The target was the general stress protein CsbD from Betaproteobacteria, with the sequence: MTWDTIQGNWPHLTGQAKFRWDMLSGADLRSVAGDRGELSARIQERYGVSPEEAHAQVQNWEDSAHSSWLY

The starting design was a 78-residue minibinder, with the sequence: MTEKEKVELFNIRANLLIGILDNGEDPDSPESIKAAEALKEAAKEVPPEELKELKKKQRKIYKDYDPEIIDYVFKIIA

Here is the predicted structure of the unmutated complex.
């Protein structure tokens, strides 16, 4: 699934994101609004990881994302 | 499906419904009902003892969410 699709469906993907990053709150995820940069920033903030590490985690999550997550 | 794939599908369907409800969707909307039915079907494929452990994990992950959402989801798959 591409990031454009993830962003367009973000309200229905916050649960999958929470399952991956349980230190992000529901409010954090709602505020991200499907913005890749904001997600990375919240990961950096809550997990104390480098920008490079957060980006890698987001990329890995995007690579795992499948349209079956929405149906 | 393998047992691993059944667990994965359960988690996917649970995460979807929880997310829909956390974003303010009416539980009686067509979209919420469809997600709830899909979750119920996925839960039938998971052995009862394993389902119990998955529920415990879900409650831990979603601890900061409105507990009424989590309780509703677990009622659906009870």
């Amino acid at each position: 699934m591409t990031w454009d699709t993830i962003q367009g469906n973000w309200p229905h993907l916050t649960g999958q994101a929470k399952f991956r990053w349980d230190m992000l709150s529901g409010a954090d995820l709602r505020s991200v609004a499907g913005d890749r940069g904001e997600l990375s920033a919240r990961i950096q903030e809550r997990y104390g990881v480098s920008p490079e590490e957060a980006h890698a985690q987001v990329q890995n999550w995007e690579d795992s994302a499948h349209s079956s997550w929405l149906y | 499906m393998t047992e691993k794939e059944k667990v994965e599908l359960f988690n996917i369907r649970a995460n979807l419904l929880i997310g829909i409800l956390d974003n303010g969707e009416d539980p009686d909307s067509p979209e919420s009902i469809k997600a709830a039915e899909a979750l119920k079907e996925a839960a039938k494929e998971v052995p009862p003892e394993e389902l119990k452990e998955l529920k415990k994990k879900q409650r831990k992950i979603y601890k900061d969410y409105d507990p009424e959402i989590i309780d509703y989801v677990f009622k659906i798959i009870a």

The site was largely helical and comprised target residues from P11 to F19, a stretch from S25 to R30, and the C-terminal residues W69 to Y71. The binder's first helix lay against target P11 to F19 and reached both R30 and the C-terminus, while E31 in its second helix met target H12. Its third helix and the following loop covered target K18, F19, S25 and G26. All structures and binding outcomes described here were computed by a model, and none was measured.

The first candidate changed Y to F at position 62, in the binder's third helix, and was predicted to be neutral. The ring still rested against target G15 and K18, but without the hydroxyl it could not hydrogen-bond to the G15 backbone. Elsewhere, binder R13 gained contacts with target S68 and Y71. The hydroxyl appeared dispensable, and the starting design remained the current lead.

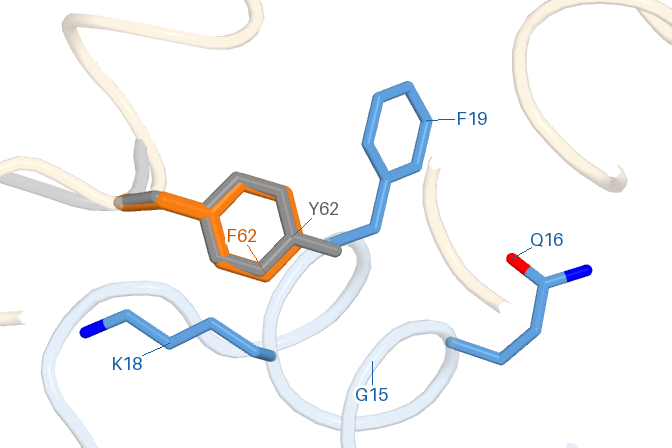
Y to F at binder position 62 near target G15, Q16, K18 and F19, with the old side chain in gray, the new one in orange and target residues in blue. Dashes in these pictures mark polar contacts in a single prediction; the discussion ignores those that don't recur across predictions.

Combining N to L at position 23 with I to M at position 61 had a negative predicted effect. In the first helix, binder N23 had hydrogen-bonded to target T14 and the P11 backbone, whereas leucine offered only nonpolar contact with P11 and R30. In the third helix, methionine stayed against target K18 and F19 and extended to D22. The lost hydrogen bonds were a plausible cause, although the two substitutions could not be separated.

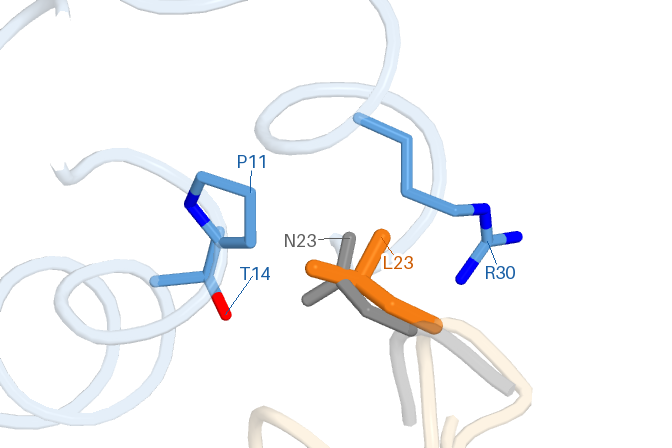
N to L at binder position 23, with target P11, T14 and R30.

A candidate carrying only I to S at position 61 was predicted to bind worse. Isoleucine had spanned target K18 and F19, but serine reached only F19, and nearby binder D64 lost its hold on target S25 and G26. A small polar side chain probably filled this space too poorly to support the adjoining loop.

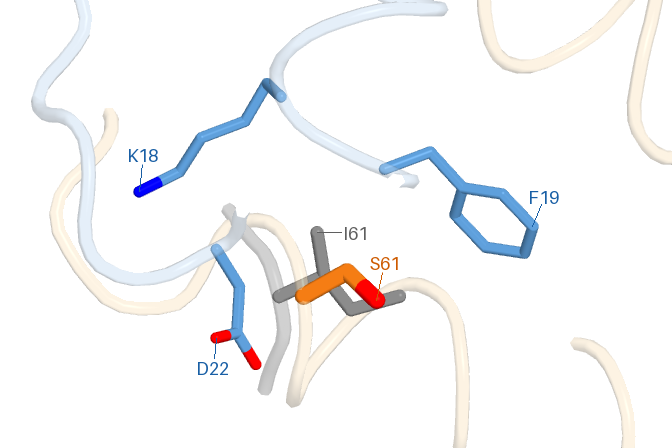
I to S at binder position 61, with target K18, F19 and D22.

The substitution of N to K at position 11, in the first helix, was predicted to be deleterious. Both side chains lay against target F19, so the contacts did not explain the result. An added positive charge in the neighbourhood of target K18 may have been unfavorable.

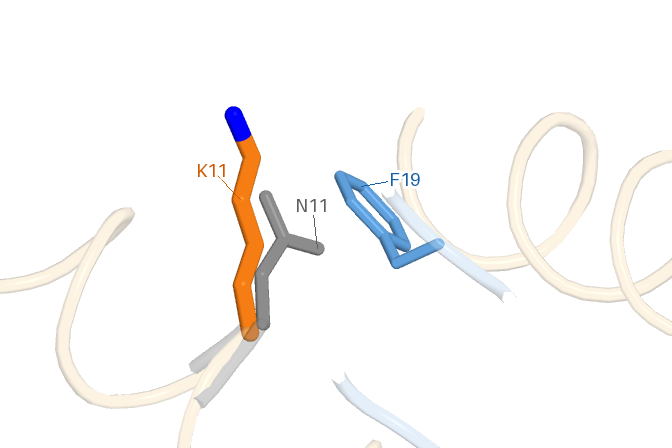
N to K at binder position 11, beside target F19.

For L to H at position 16, also in the first helix, the predicted effect was positive. Histidine preserved leucine's contacts with target H12, L70 and Y71 while adding hydrogen bonds to H12 and the L70 backbone. Binder R13 also engaged target S68 and Y71. The exposed backbone of the target's C-terminus seemed to suit a side chain that could both cover it and hydrogen-bond to it. This candidate became the current lead.

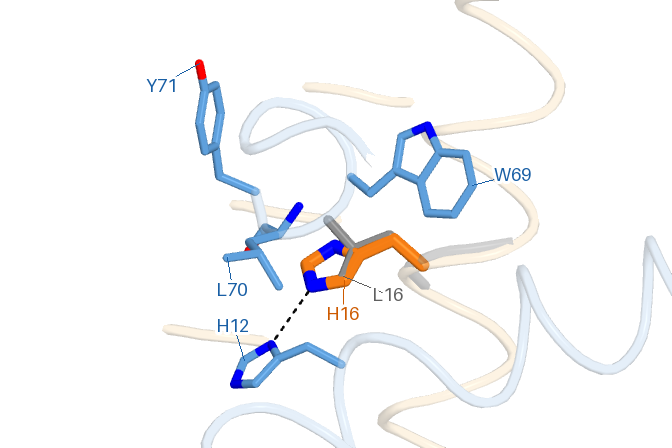
L to H at binder position 16, with target H12, W69, L70 and Y71.

On that background, I to Y at position 12 together with R to G at position 13 was predicted to bind far worse. Where isoleucine had touched target W69, tyrosine formed hydrogen bonds along the backbone from S68 to Y71. Glycine, however, gave up arginine's contacts with target S68 and Y71, and binder H16 lost target L70. Glycine also tends to destabilize helices, but either substitution could have been responsible.

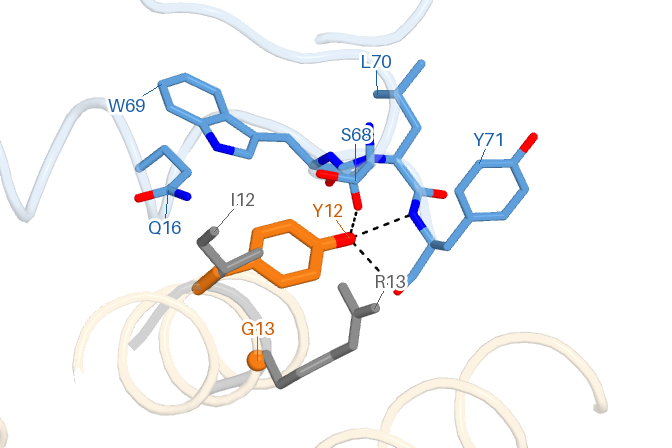
I to Y at binder position 12 and R to G at position 13, with target Q16 and S68 to Y71.

Changing K to M at position 57, in the third helix, left predicted binding about the same. Methionine leaned on target F19 as lysine had, which suggested that this contact relied on the hydrocarbon part of the side chain and had little need of the charge.

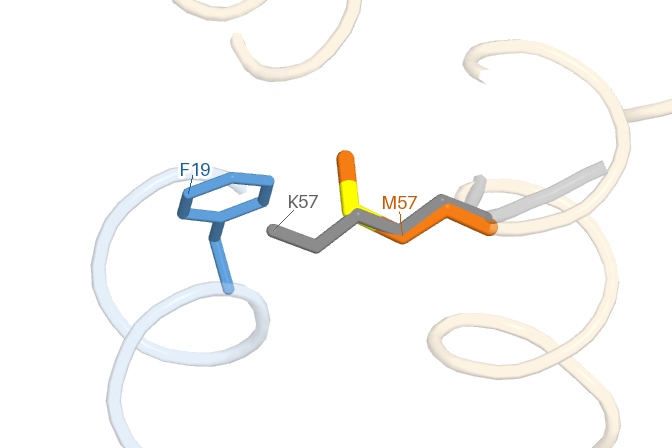
K to M at binder position 57, beside target F19.

The next candidate, N to Y at position 11, was predicted to be neutral. Tyrosine took over asparagine's contact with target F19 and found no further partner. Although aromatic rings often associate favorably, no advantage emerged here, and the current lead was retained.

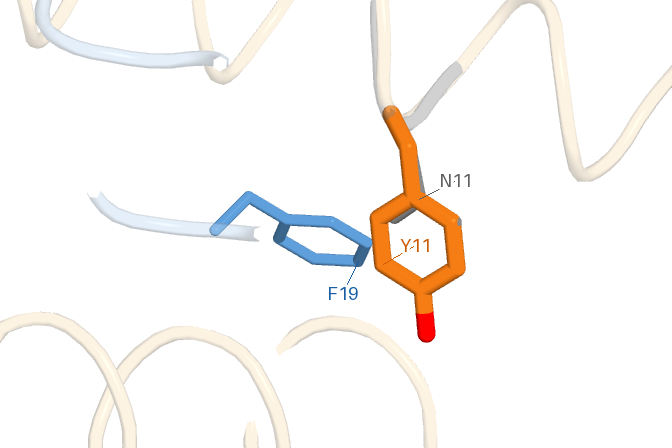
N to Y at binder position 11, beside target F19.

In the loop after the third helix, Y to H at position 65 had a strongly negative predicted effect. Tyrosine had bridged target K18 and G26, whereas histidine met only K18. Binder D64 also lost its hydrogen bond to the target G26 backbone, and packing around target P11 and G15 thinned. The larger ring was probably needed to seat this loop.

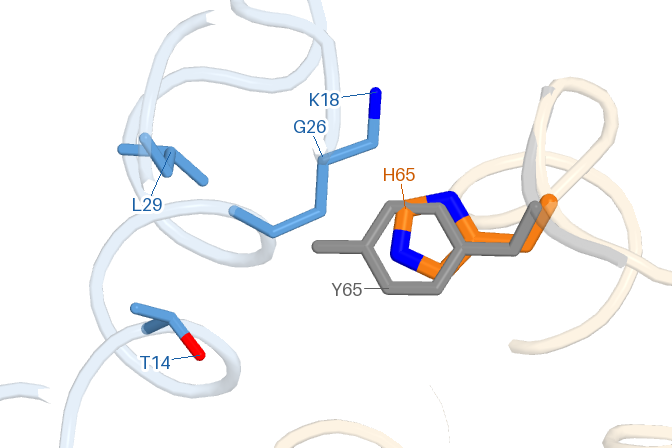
Y to H at binder position 65, with target T14, K18, G26 and L29.

In the same loop, D to E at position 64 made no appreciable difference to predicted binding. Glutamate kept the salt bridge to target K18, the contact with S25 and the hydrogen bond to the G26 backbone. Despite some rearrangement elsewhere, the site appeared to accept a carboxylate at either length.

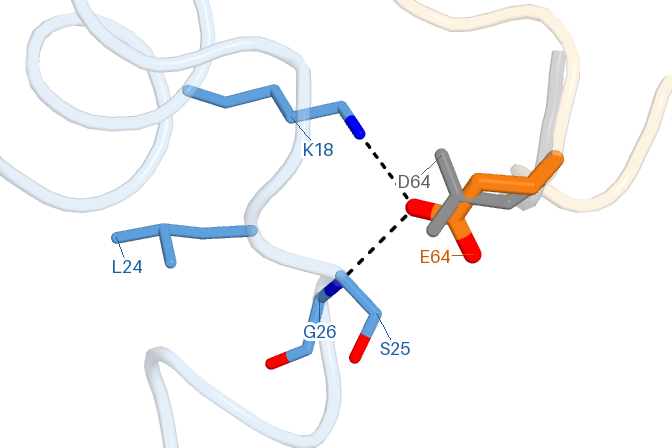
D to E at binder position 64, with target K18, S25 and G26.

With N to K at position 23, the design was predicted to bind far worse. In the current lead, binder N23 touched target P11 and R30 and hydrogen-bonded to T14, but lysine retained only the P11 contact. This single substitution pointed to the value of a short amide that could pair with target T14. Repulsion from target R30 may have added to the cost.

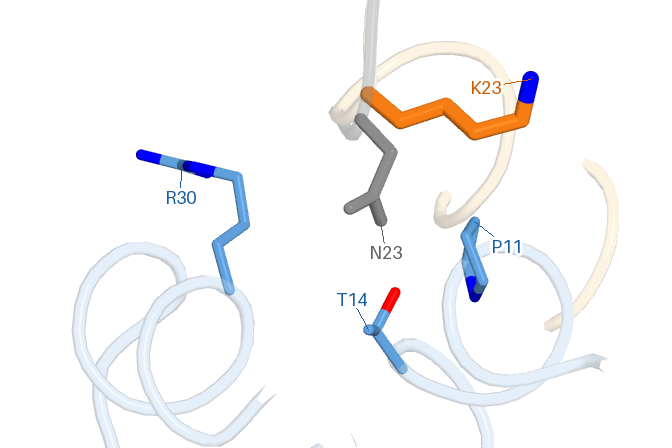
N to K at binder position 23, with target P11, T14 and R30.

Pairing N to Y at position 11 with Q to L at position 58 was predicted to be beneficial. Tyrosine again lay against target F19. In the third helix, binder Q58 had only grazed that residue, and leucine made no lasting contact with the target. Binder N15 even lost its hydrogen bond to target Q16, so the contacts did not account for the gain. Because the tyrosine alone had been neutral, leucine presumably contributed, by itself or in combination, perhaps by stabilizing its helix. Both substitutions were carried forward in the current lead.

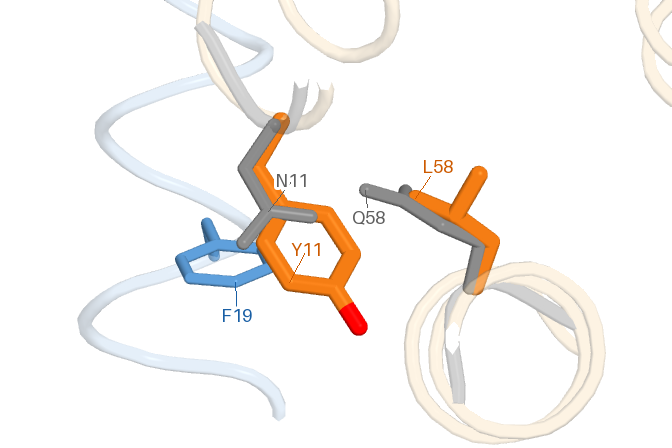
N to Y at binder position 11 and Q to L at position 58, with target F19.

A candidate with N to W at position 23 and Y to E at position 62 was predicted to bind much worse. Tryptophan spread across target W10, P11, T14, L29 and R30 but lacked asparagine's hydrogen bond to T14. Glutamate abandoned tyrosine's contacts with target G15 and K18, while binder I61 and Y65 lost some of their packing. Whichever substitution was mainly at fault, the broader coverage by tryptophan did not compensate.

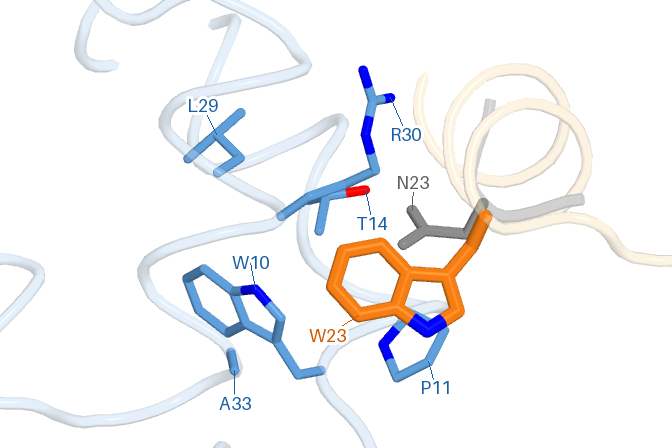
N to W at binder position 23, with target W10, P11, T14, L29 and R30.

The predicted effect of R to K at position 13 was neutral. Lysine maintained the hydrogen bond to the target S68 backbone but relinquished arginine's contacts with Y71, and binder N15 regained its bond to target Q16. A long, basic side chain that reached target S68 seemed sufficient.

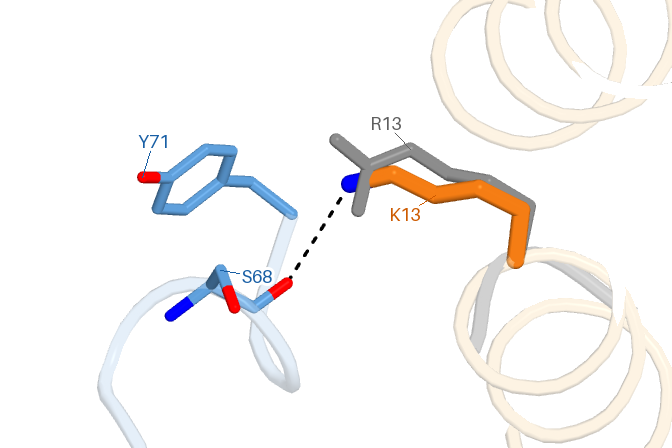
R to K at binder position 13, with target S68 and Y71.

Substituting I to N at position 20, in the first helix, gave a candidate predicted to bind about as well as the current lead. Nonpolar contact with target H12 gave way to a hydrogen bond, while binder H16 and E31 lost their own bonds to that residue. A histidine ring can satisfy only a limited set of partners, so the new bond probably just replaced existing ones.

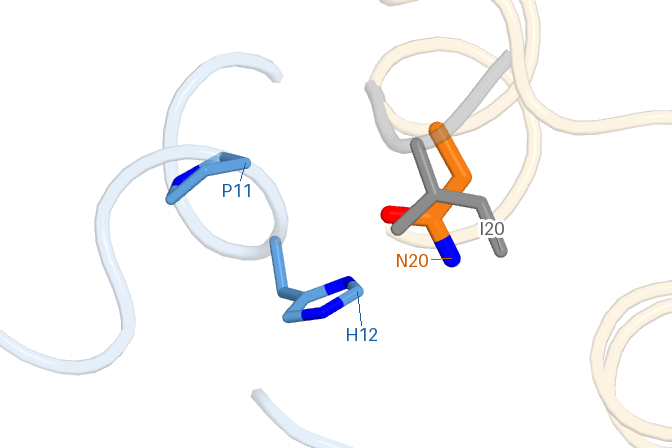
I to N at binder position 20, with target P11 and H12.

The neighbouring substitution, G to L at position 19, was predicted to be strongly deleterious. Glycine had only brushed target P11, T14 and G15. Leucine pressed against T14 and K18, and the binder shifted, with its I12 moving from target W69 to Q16 and F19 and its R13 losing the bond to target S68. The absence of a side chain had probably allowed the helices to approach closely.

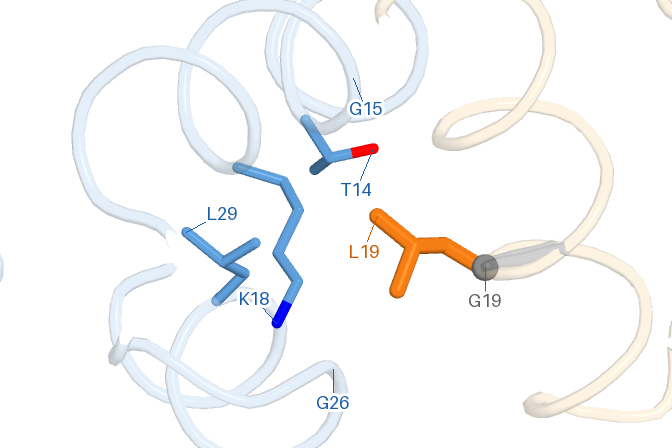
G to L at binder position 19, with the old binder laid onto the new pose near target T14, G15 and K18.

Together, H to K at position 16 and Y to F at position 62 were predicted to be neutral. Lysine lost the hydrogen bond to target H12 but kept histidine's packing and its bonds to the backbone of target L70 and Y71. Phenylalanine sat against target G15 and K18 without tyrosine's hydrogen bond. The result was consistent with the bonds to the target's C-terminal backbone being the more useful feature of position 16.

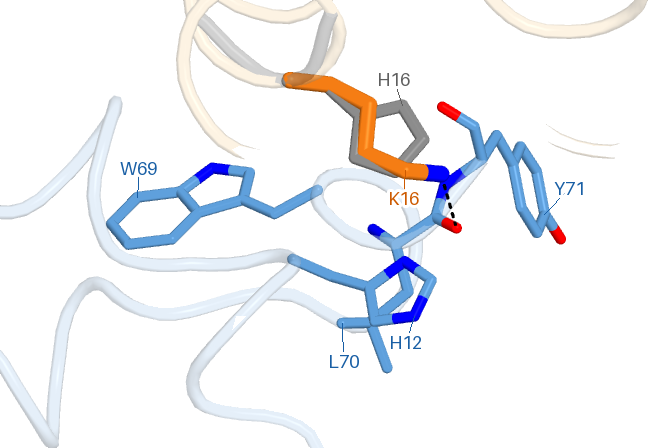
H to K at binder position 16, with target H12, W69, L70 and Y71.

Made alone in the current lead, Y to F at position 62 had essentially no predicted effect. The ring again covered target G15 and K18 without bonding to the G15 backbone. This supported the view that the hydroxyl was optional, and made it unlikely that the preceding pair had concealed large opposing effects.

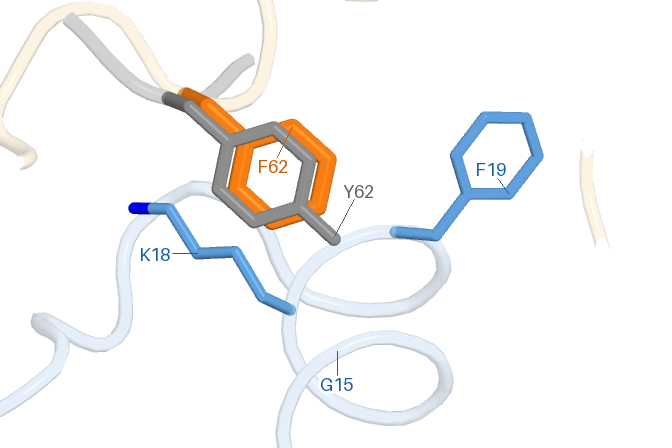
Y to F at binder position 62, with target G15, K18 and F19.

For G to N at position 19 combined with I to L at position 61, the predicted effect was strongly negative. Glycine had sat close to target P11, T14 and G15, and isoleucine against K18 and F19, but the new binder could not be placed reliably enough to assign contacts. Crowding at position 19 would agree with the earlier leucine result there, although a cost at position 61 could not be excluded.

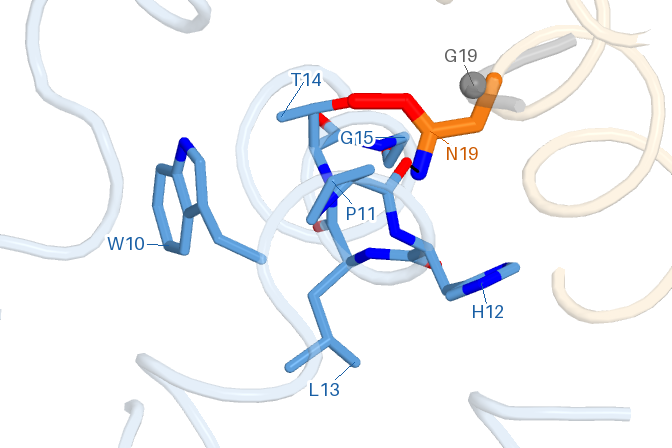
G to N at binder position 19, with target residues W10 to G15.

The best design overall carried N to Y at position 11, L to H at position 16 and Q to L at position 58. It was predicted to bind far better than the starting design, and its interface was modelled with confidence.

Its sequence was: MTEKEKVELFYIRANHLIGILDNGEDPDSPESIKAAEALKEAAKEVPPEELKELKKKLRKIYKDYDPEIIDYVFKIIA

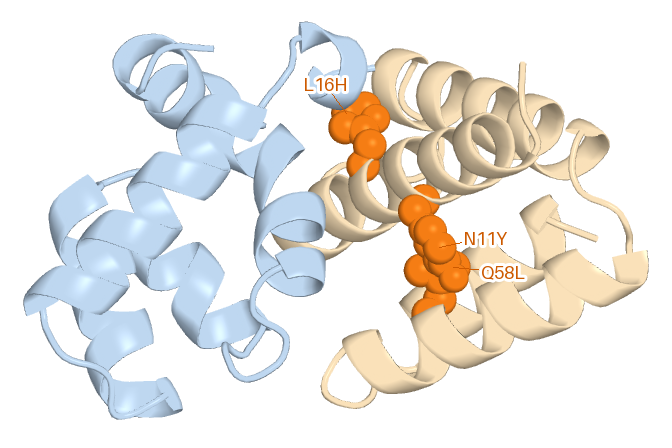
The final complex, with the target in pale blue, the binder in pale orange and the side chains that differ from the start as orange spheres.

Taken together, the predictions favored a first helix that fitted closely against the target, with glycine at binder position 19 and a short amide at position 23 bonded to target T14. At the target's C-terminus, they favored side chains able to donate hydrogen bonds to the backbone, namely histidine or lysine at binder position 16 and arginine or lysine at 13. Around target K18, the preferred binder residues were isoleucine at 61, an aromatic ring at 62, an acid at 64 and tyrosine at 65. Tyrosine at 11 with leucine at 58 was favored as a pair, while positions 20 and 57 tolerated the alternatives tried. Binder N15, D22 and E31 also lined the interface, facing target Q16, R30 and H12 respectively, but were never varied. The predictions argued against added bulk at position 19, lysine at 11 or 23, and smaller, more polar residues at 61 or 65. Less certainly, because the evidence came from paired substitutions, they also disfavored hydrophobic residues at 23, an acid at 62, and tyrosine at 12 alongside glycine at 13.